The binder covers a mostly helical surface of a DUF86 domain-containing protein from Nitrobacteraceae, where aliphatic and aromatic side chains lie among threonines, glutamines and charged residues. The structures and binding outcomes described here all come from computational prediction, not from measurement.

Target sequence: MPGRDRHCRTARSGRCRPHPDGSCAVAVSRRSVLDWLNDIIAWGERLEGHLAGVSYEGFLNDPKTQDAAAKCAEAIGVAANELAKLDPTLEARFPELQLGLAYRARNKLSHGYYMVEQQIVWTTVTISIPQTVAAARRAKYLF

Starting binder, a 113-residue nanobody: QVQLVESGGGLVQPGRSLRLSCAASGYISDNSLMAWYRQAPGKQRELVASILKEGITFYADSVKGRFTISRDNGKNTVYLQMNSLKPEDTAVYYCNVILHDYWGQGTQVTVSS

Here is the predicted structure of the unmutated complex.
Amino acid sequence: MPGRDRHCRTARSGRCRPHPDGSCAVAVSRRSVLDWLNDIIAWGERLEGHLAGVSYEGFLNDPKTQDAAAKCAEAIGVAANELAKLDPTLEARFPELQLGLAYRARNKLSHGYYMVEQQIVWTTVTISIPQTVAAARRAKYLF
Amino acid sequence: QVQLVESGGGLVQPGRSLRLSCAASGYISDNSLMAWYRQAPGKQRELVASILKEGITFYADSVKGRFTISRDNGKNTVYLQMNSLKPEDTAVYYCNVILHDYWGQGTQVTVSS
């Protein structure tokens, strides 16, 4: 039976880039619903840290913070999409999770949104994404 | 599909008040983030205020303390109460459901003596 190796996180599909030191198993790793929820929460906490003490005007004038926030939101959106595929009923049970919206945010970020629409990014990363993260924390109790 | 219609704009003198309304023709989830934006001629569109629910709001510094966003989920309506209006508030005001392509036509607000 194939082994599960939750430590290999170099690709969205759970595929590994093996190293000579054996840091990744040959067997196919499968990410659970709990694994994806934990990813959303962990990236959400990192996002909160990047935005701590940051004002709206400060964010608009700080490409470094913008990039850090975008990275976190992209990772959350990827995890949200994978979670939605793995358990299509989860969002109906936790409507504030809004997995589709988180994935939409990721798609806009990957299309170079950082040029013009940082005002939309601000409300997304300070209000919408935190709602998804809080809902992920609540959903985690079922697993 | 949701259509948004802004109303309540007009020409007013500085220091006066206006109340903008944004009515939706379809269902908008209580979990949707809604916002007011404005665009003055020759400038980029800027965020004015946003609301998820009562108590979870954001205001741009230029309007904080003067503008109040509110939401009536039972009527699918978002409001922007604009007090102590200044000439620099002159713009077309748009409402939007954040991260969706639902934009209205906008309503003109002109503040001049």
């Amino acid at each position: 039976m194939p082994g599960r190796d939750r430590h290999c996180r170099t690709a969205r599909s759970g595929r590994c880039r093996p190293h000579p030191d054996g840091s990744c198993a040959v067997a196919v790793s499968r990410r659970s619903v709990l694994d994806w929820l934990n990813d959303i929460i962990a990236w959400g906490e990192r996002l909160e840290g990047h935005l701590a003490g940051v004002s709206y005007e400060g964010f608009l004038n700080d490409p470094k913070t913008q990039d850090a926030a975008a990275k976190c939101a992209e990772a959350i959106g990827v995890a949200a999409n994978e979670l939605a595929k793995l358990d299509p009923t989860l969002e109906a049970r936790f409507p504030e999770l809004q997995l589709g919206l988180a994935y939409r945010a990721r798609n806009k970020l990957s299309h170079g949104y950082y040029m013009v629409e940082q005002q939309i990014v601000w409300t997304t990363v300070t209000i919408s994404i935190p709602q998804t993260v809080a809902a992920a924390r609540r959903a985690k109790y079922l697993f | 599909q949701v259509q948004l219609v802004e109303s309540g704009g007009g020409l007013v003198q500085p220091g006066r008040s206006l109340r903008l309304s944004c009515a939706a023709s379809g269902y908008i989830s209580d979990n949707s983030l809604m916002a007011w934006y404005r665009q003055a001629p020759g400038k980029q569109r800027e965020l004015v205020a946003s609301i998820l629910k009562e108590g979870i709001t954001f205001y741009a510094d230029s309007v904080k303390g003067r503008f109040t966003i509110s939401r009536d989920n039972g009527k699918n309506t978002v409001y922007l109460q604009m007090n102590s209006l200044k000439p620099e508030d002159t713009a077309v005001y748009y409402c939007n459901v954040i991260l969706h392509d639902y934009w209205g036509q906008g309503t003109q607000v002109t503040v001049s003596s």

Residues are numbered sequentially along each chain, not by an antibody scheme. At the start, all three of the binder's variable loops touch the target: CDR1 through N31 and L33, CDR2 through L52 and F58, and CDR3 through I98 and L99. Binder framework residue L47 also rests against target Q119 and T123. Each round modifies, and is compared with, the parent sequence, meaning the best design up to that point.

## Round 1

What is N31Q/F58H likely to do to binding? Likely diminish it. In the parent sequence, binder N31 lies against target Q98, and binder F58 meets the target aromatics Y56 and W122. The variant has no dependable modelled placement, so its contacts are unknown. The smaller, more polar histidine may suit those rings poorly, but this round cannot separate the two substitutions.

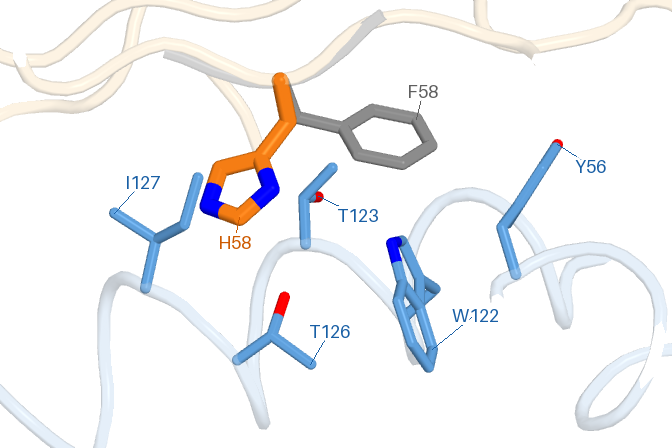
F58H overlaid on the parent pose near target Y56 and W122, with the old side chain gray, the new one orange and target residues blue. The close-ups each come from a single predicted structure, whose polar contacts are dashed; the description keeps to bonds found in a majority of the models.

## Round 2

What does L52F do to the predicted strength of the complex? It probably weakens it. Binder L52, in CDR2, sits against target I127 and Q131. Phenylalanine is also hydrophobic, but its rigid ring may fit less well than a branched leucine. The variant's position is too uncertain to confirm this.

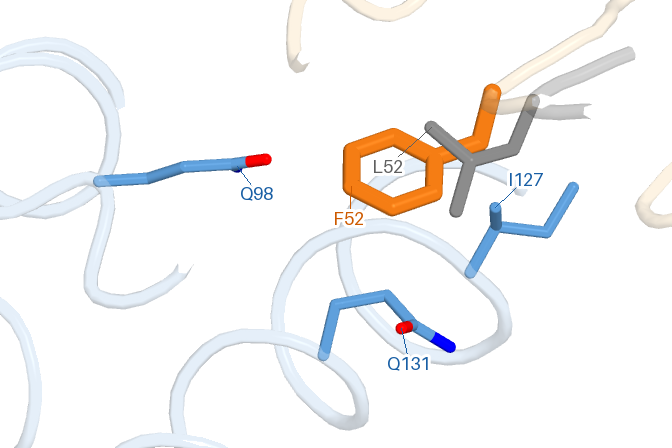
L52F beside target Q98, I127 and Q131.

## Round 3

What is the verdict on L33R/S50T/D101P? Detrimental, by prediction. Binder L33 contacts target T123 and I127, which binder S50 only grazes, and binder D101 just reaches target K108. No reliable arrangement emerges for the variant. Arginine may bring an unwelcome charge to a largely nonpolar contact, and proline could distort CDR3, though neither is tested alone.

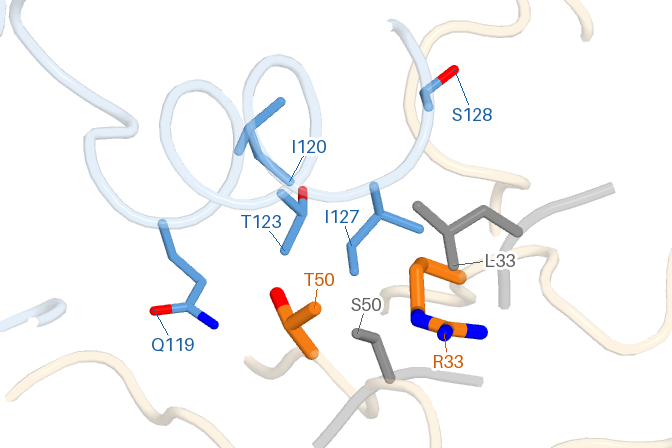
L33R and S50T near target I120, T123 and I127.

## Round 4

Might S29P/N31Q/L52F make this a weaker binder or a stronger one? A weaker one, as modelled. Binder S29, in CDR1, has no lasting contact, whereas the other substitutions alter residues that meet target Q98, I127 and Q131. The variant cannot be placed with confidence, and the loss cannot be divided among the three.

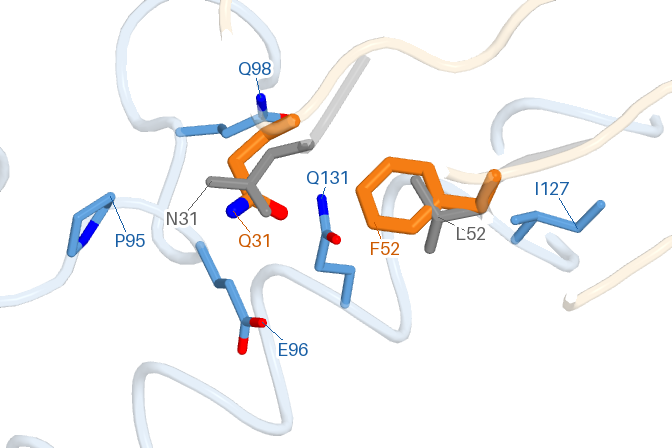
N31Q and L52F overlaid on the parent pose near target Q98, I127 and Q131.

## Round 5

Would the nanobody bind better or worse after E54A/F58H? Worse, the prediction suggests. Binder E54, in CDR2, has no consistent partner, while binder F58 leans on target Y56 and W122. The ring change is therefore the likelier cause, although the variant's orientation is unresolved and E54A may contribute.

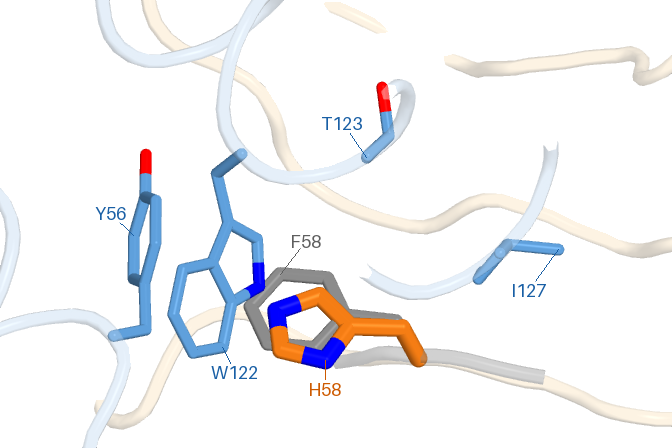
F58H overlaid on the parent pose beside target Y56, W122, T123 and I127.

## Round 6

Gain, loss or no change from N31Q? A predicted loss. Glutamine keeps the amide of binder N31 and adds one methylene group. The extra length may fit poorly beside target Q98, though there is no trustworthy pose to show it. Since this substitution costs something alone, it may also contribute to the losses in rounds 1 and 4.

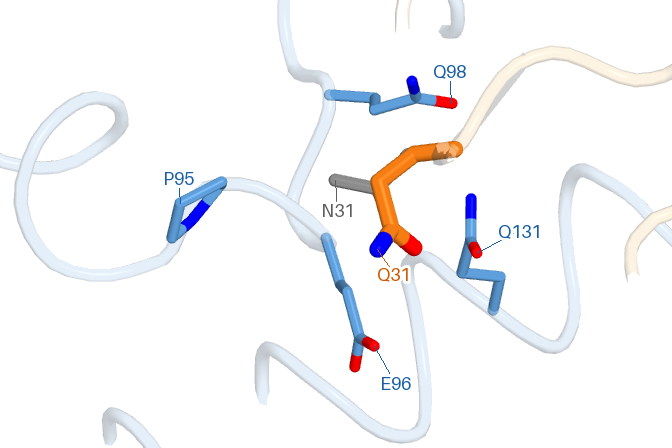
N31Q overlaid on the parent pose near target P95, E96 and Q98.

## Round 7

What is I56S likely to do to binding? Likely reduce it. Binder I56, in CDR2, only brushes target I127, and the variant with the small, polar serine has no well-defined placement. So faint a contact does not explain the loss. The starting design remains the parent sequence.

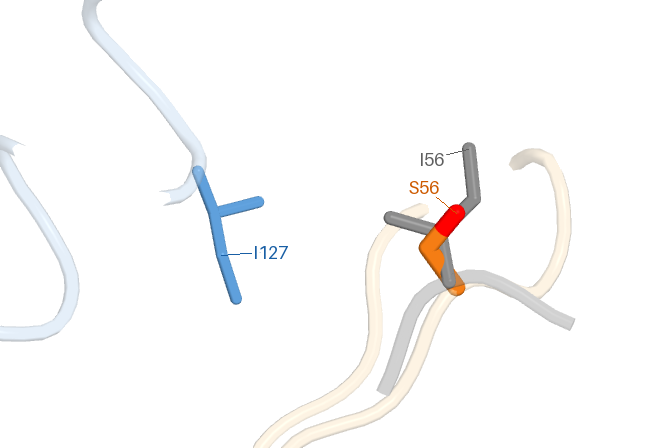
I56S overlaid on the parent pose next to target I127.

## Round 8

What does N31D/L33F/L99F do to the strength of the complex? It is predicted to strengthen it greatly, and the variant becomes the parent sequence. Binder F33 keeps leucine's contacts with target T123 and I127 and adds L101 and S128. Binder F99 retains target L101, A105 and K108, trades a backbone hydrogen bond to R104 for packing against it, and reaches I120 and T124.

Binder D31 leaves target Q98 and lies near the like-charged E91, while binder L52 moves from target I127 to Q98. The broader coverage of the helices by two aromatic rings plausibly drives the gain, but no substitution is isolated.

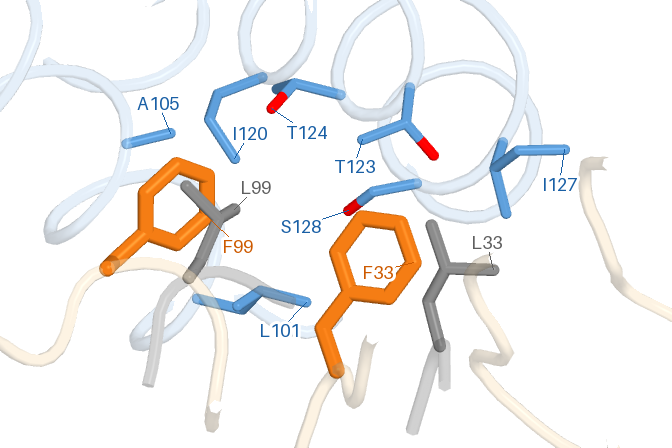
L99F and L33F against target L101, A105, I120, T123, T124 and I127.

## Round 9

What is the verdict on I56K/F58W/D101T? Highly detrimental, by prediction. In the new parent sequence, binder I56 touches target Q131, binder F58 nestles among target Y56, W122 and I127, and binder D101 forms a salt bridge with target K108. The variant has no credible pose. Threonine cannot supply that charge pair, and tryptophan may be too bulky for the phenylalanine site.

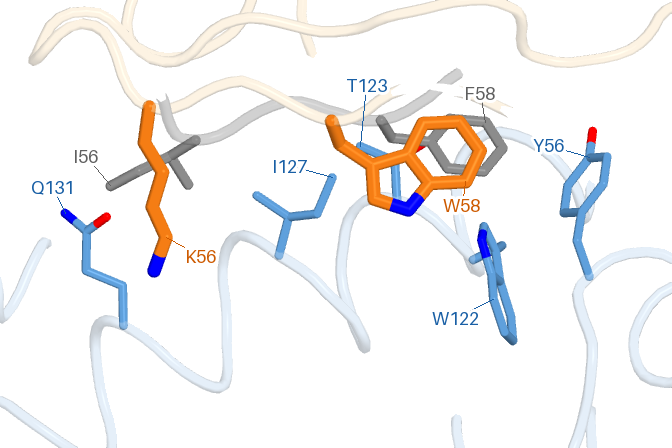
F58W and I56K near target Y56, W122, I127 and Q131.

## Round 10

Might T57S/F58V/D101K make this a stronger binder or a weaker one? Much weaker, as modelled. Binder T57 only skims target I127, so the other substitutions seem likelier causes. Valine removes the ring that meets target Y56 and W122, and lysine puts a positive charge where aspartate pairs with target K108. The variant's own contacts cannot be established.

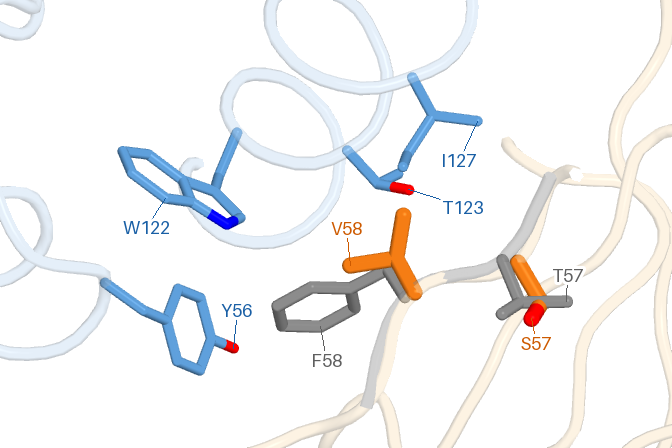
F58V and T57S overlaid on the parent pose near target Y56, W122 and I127.

## Round 11

Would the nanobody bind better or worse after F33D/I56T/H100Y? Far worse, the prediction suggests. Binder F33 covers target L101, T123, I127 and S128, whereas binder I56 meets target Q131 and binder H100 hardly reaches target R104. Replacing a well-packed ring with a short carboxylate, which is costly to bury, is the most plausible cause, although the variant's placement is uncertain.

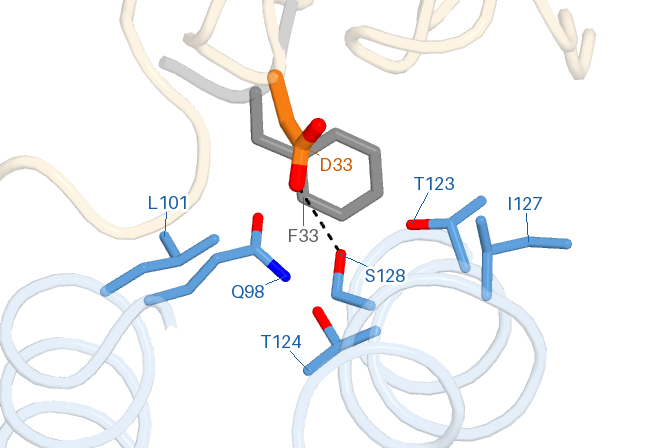
F33D among target L101, T123, I127 and S128.

## Round 12

Gain, loss or no change from I56S in the current parent sequence? A predicted gain, and it is carried forward. Binder S56 gives up isoleucine's contact with target Q131 and only grazes I127. Meanwhile, binder F33 gains target T124, and binder L52 gains target I127 and S128.

The smaller side chain may let these residues settle closer to the helix. The same substitution loses in round 7, so its benefit appears to depend on the interface established by N31D/L33F/L99F.

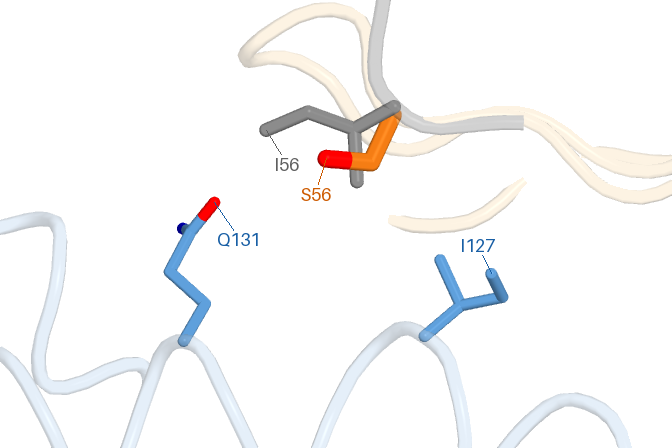
I56S beside target I127 and Q131.

## Round 13

What is L52F likely to do to binding now? Likely diminish it sharply. Binder F52 keeps leucine's contacts with target I127 and S128 but loses Q131. Binder F33 also parts from target T124 and I127, and binder L47 from target T123, while binder H100 gains a hydrogen bond to target R104. The larger ring seems to disturb the surrounding packing, which agrees with the probable loss in round 2.

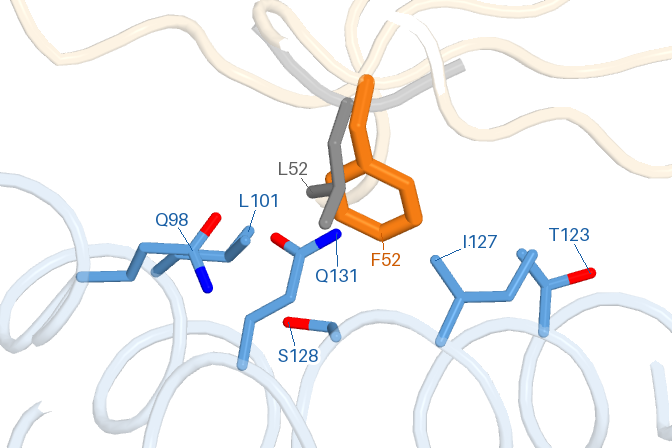
L52F near target I127, S128 and Q131.

## Round 14

What does F58H/F99L do to the computed strength of the complex? It weakens it greatly. Binder H58 holds only target I127, losing Y56, W122 and T123. Binder L99 keeps target A105, K108 and I120 but loses L101, R104 and T124.

The nanobody shifts, and its F33 leaves target L101 and T124. New contacts, including a salt bridge from binder D31 to target R104, apparently cannot replace the aromatic packing.

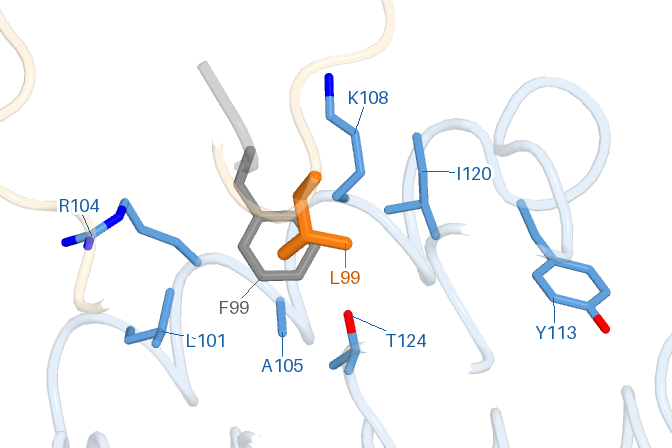
F99L among target L101, R104, A105, K108, I120 and T124.

## Round 15

What is the verdict on E54K? Detrimental, by prediction. Binder E54 rests against target Q131, whereas the lysine touches target E96. Binder F33 loses target T124, although binder D31 and H100 gain polar links to target R104, and D31 hydrogen-bonds to the backbone of target L101. These mixed changes do not clearly explain the loss.

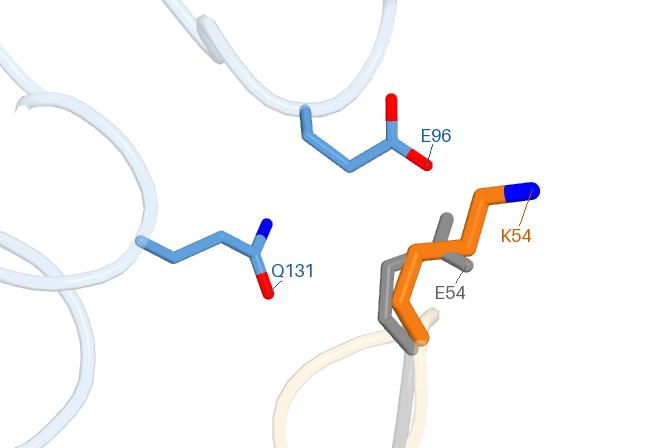
E54K with target E96 and Q131.

## Round 16

Might I98V/F99L/D101E make this a weaker binder or a stronger one? Much weaker, as modelled. Binder V98 touches target L101 in place of I120, and binder L99 again loses target L101, R104 and T124. Binder E101 preserves the salt bridge to target K108 and adds contact with M115.

The nanobody repositions, gaining polar contacts through framework residues Y37 and R45, but its F33 loses target T124 and S128. F99L, shared with round 14, is a reasonable suspect but is not tested alone.

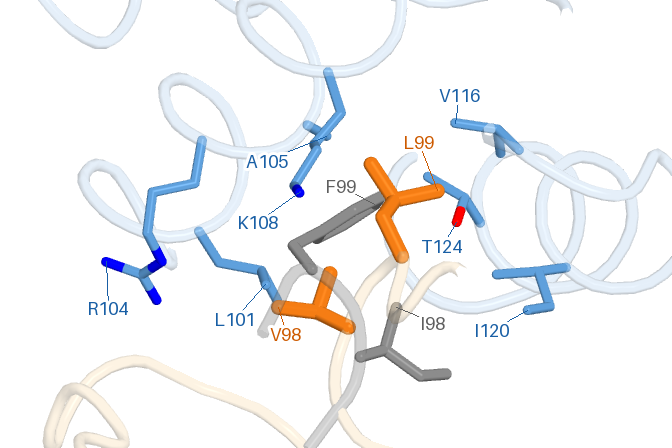
F99L and I98V near target L101, R104, I120 and T124.

## Round 17

Would the nanobody bind better or worse after S50I/F99Y/D101G? Far worse, the prediction suggests. Binder I50 exchanges serine's hydrogen bond to target T123 for packing against I120 and T123. Binder Y99 keeps most of phenylalanine's contacts and hydrogen-bonds to target T124, while binder G101 loses the salt bridge to target K108.

The pose moves, costing binder Y37 its contact with target I120 and binder L47 its backbone hydrogen bond to target Q119. The missing polar links may matter most, though the tyrosine could also contribute.

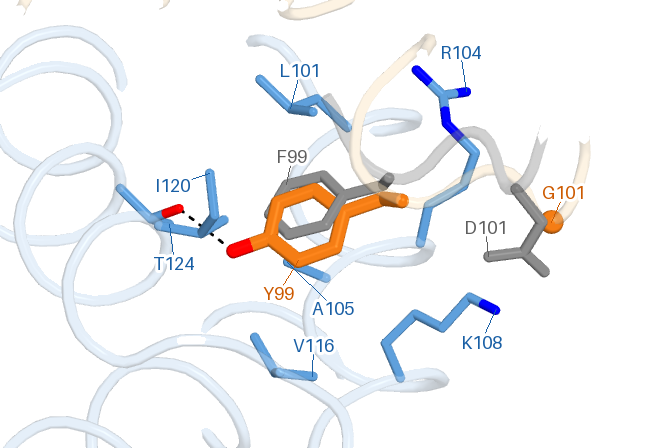
F99Y and D101G near target L101, K108, I120 and T124.

## Round 18

Gain, loss or no change from S29P/H100Q? A predicted gain, and both substitutions are kept. Binder P29 lies against target R104, where serine has no stable contact, and binder Q100 gives up histidine's glancing touch on target Y113. Binder D31 now contacts target L101 and hydrogen-bonds to its backbone, although it also nears target E91, and binder F33 loses target T124.

Proline restricts the backbone and may hold CDR1 in a useful shape. It cannot take sole credit, however, and it also appears in the losing combination of round 4.

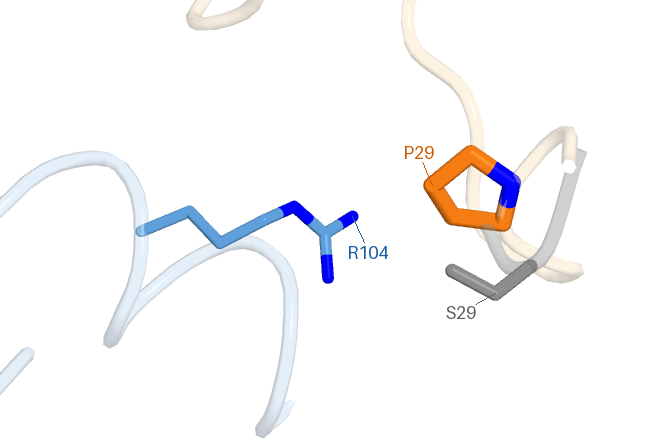
S29P beside target R104.

## The resulting design

The best design overall comes from round 18. It carries S29P/N31D/L33F/I56S/L99F/H100Q, has a confidently modelled interface, and is predicted to bind far better than the starting nanobody.

Final sequence: QVQLVESGGGLVQPGRSLRLSCAASGYIPDDSFMAWYRQAPGKQRELVASILKEGSTFYADSVKGRFTISRDNGKNTVYLQMNSLKPEDTAVYYCNVIFQDYWGQGTQVTVSS

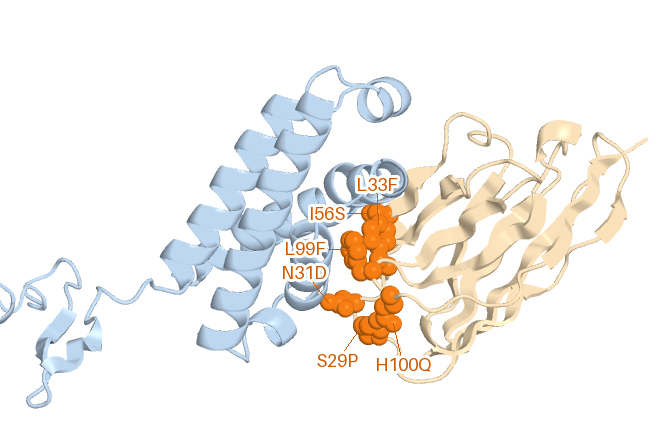
The whole final complex, with the target pale blue, the binder pale orange and side chains that differ from the start as orange spheres.

## What this target wants from a binder

The predictions favor phenylalanine at three binder positions. F33 covers target L101, T123, I127 and S128, F58 meets target Y56 and W122, and F99 spans from target L101 and K108 to I120 and T124. Binder L52 and I98 add aliphatic packing, supported by framework Y37 and L47.

Around this core, the favored design has an acidic residue at binder position 101 facing target K108, a small hydroxyl at position 50 for target T123, and an aspartate at position 31 pairing with target R104. In this setting, the predictions also favor a small serine at binder position 56, and P29 together with Q100.

In the binder, they disfavor glutamine at 31, phenylalanine at 52 and lysine at 54, each tested alone. Combinations that put a charge at 33, replace F58 or F99, or remove the negative charge at 101 also fare worse. New polar contacts are generally not predicted to make up for disturbed packing at the core.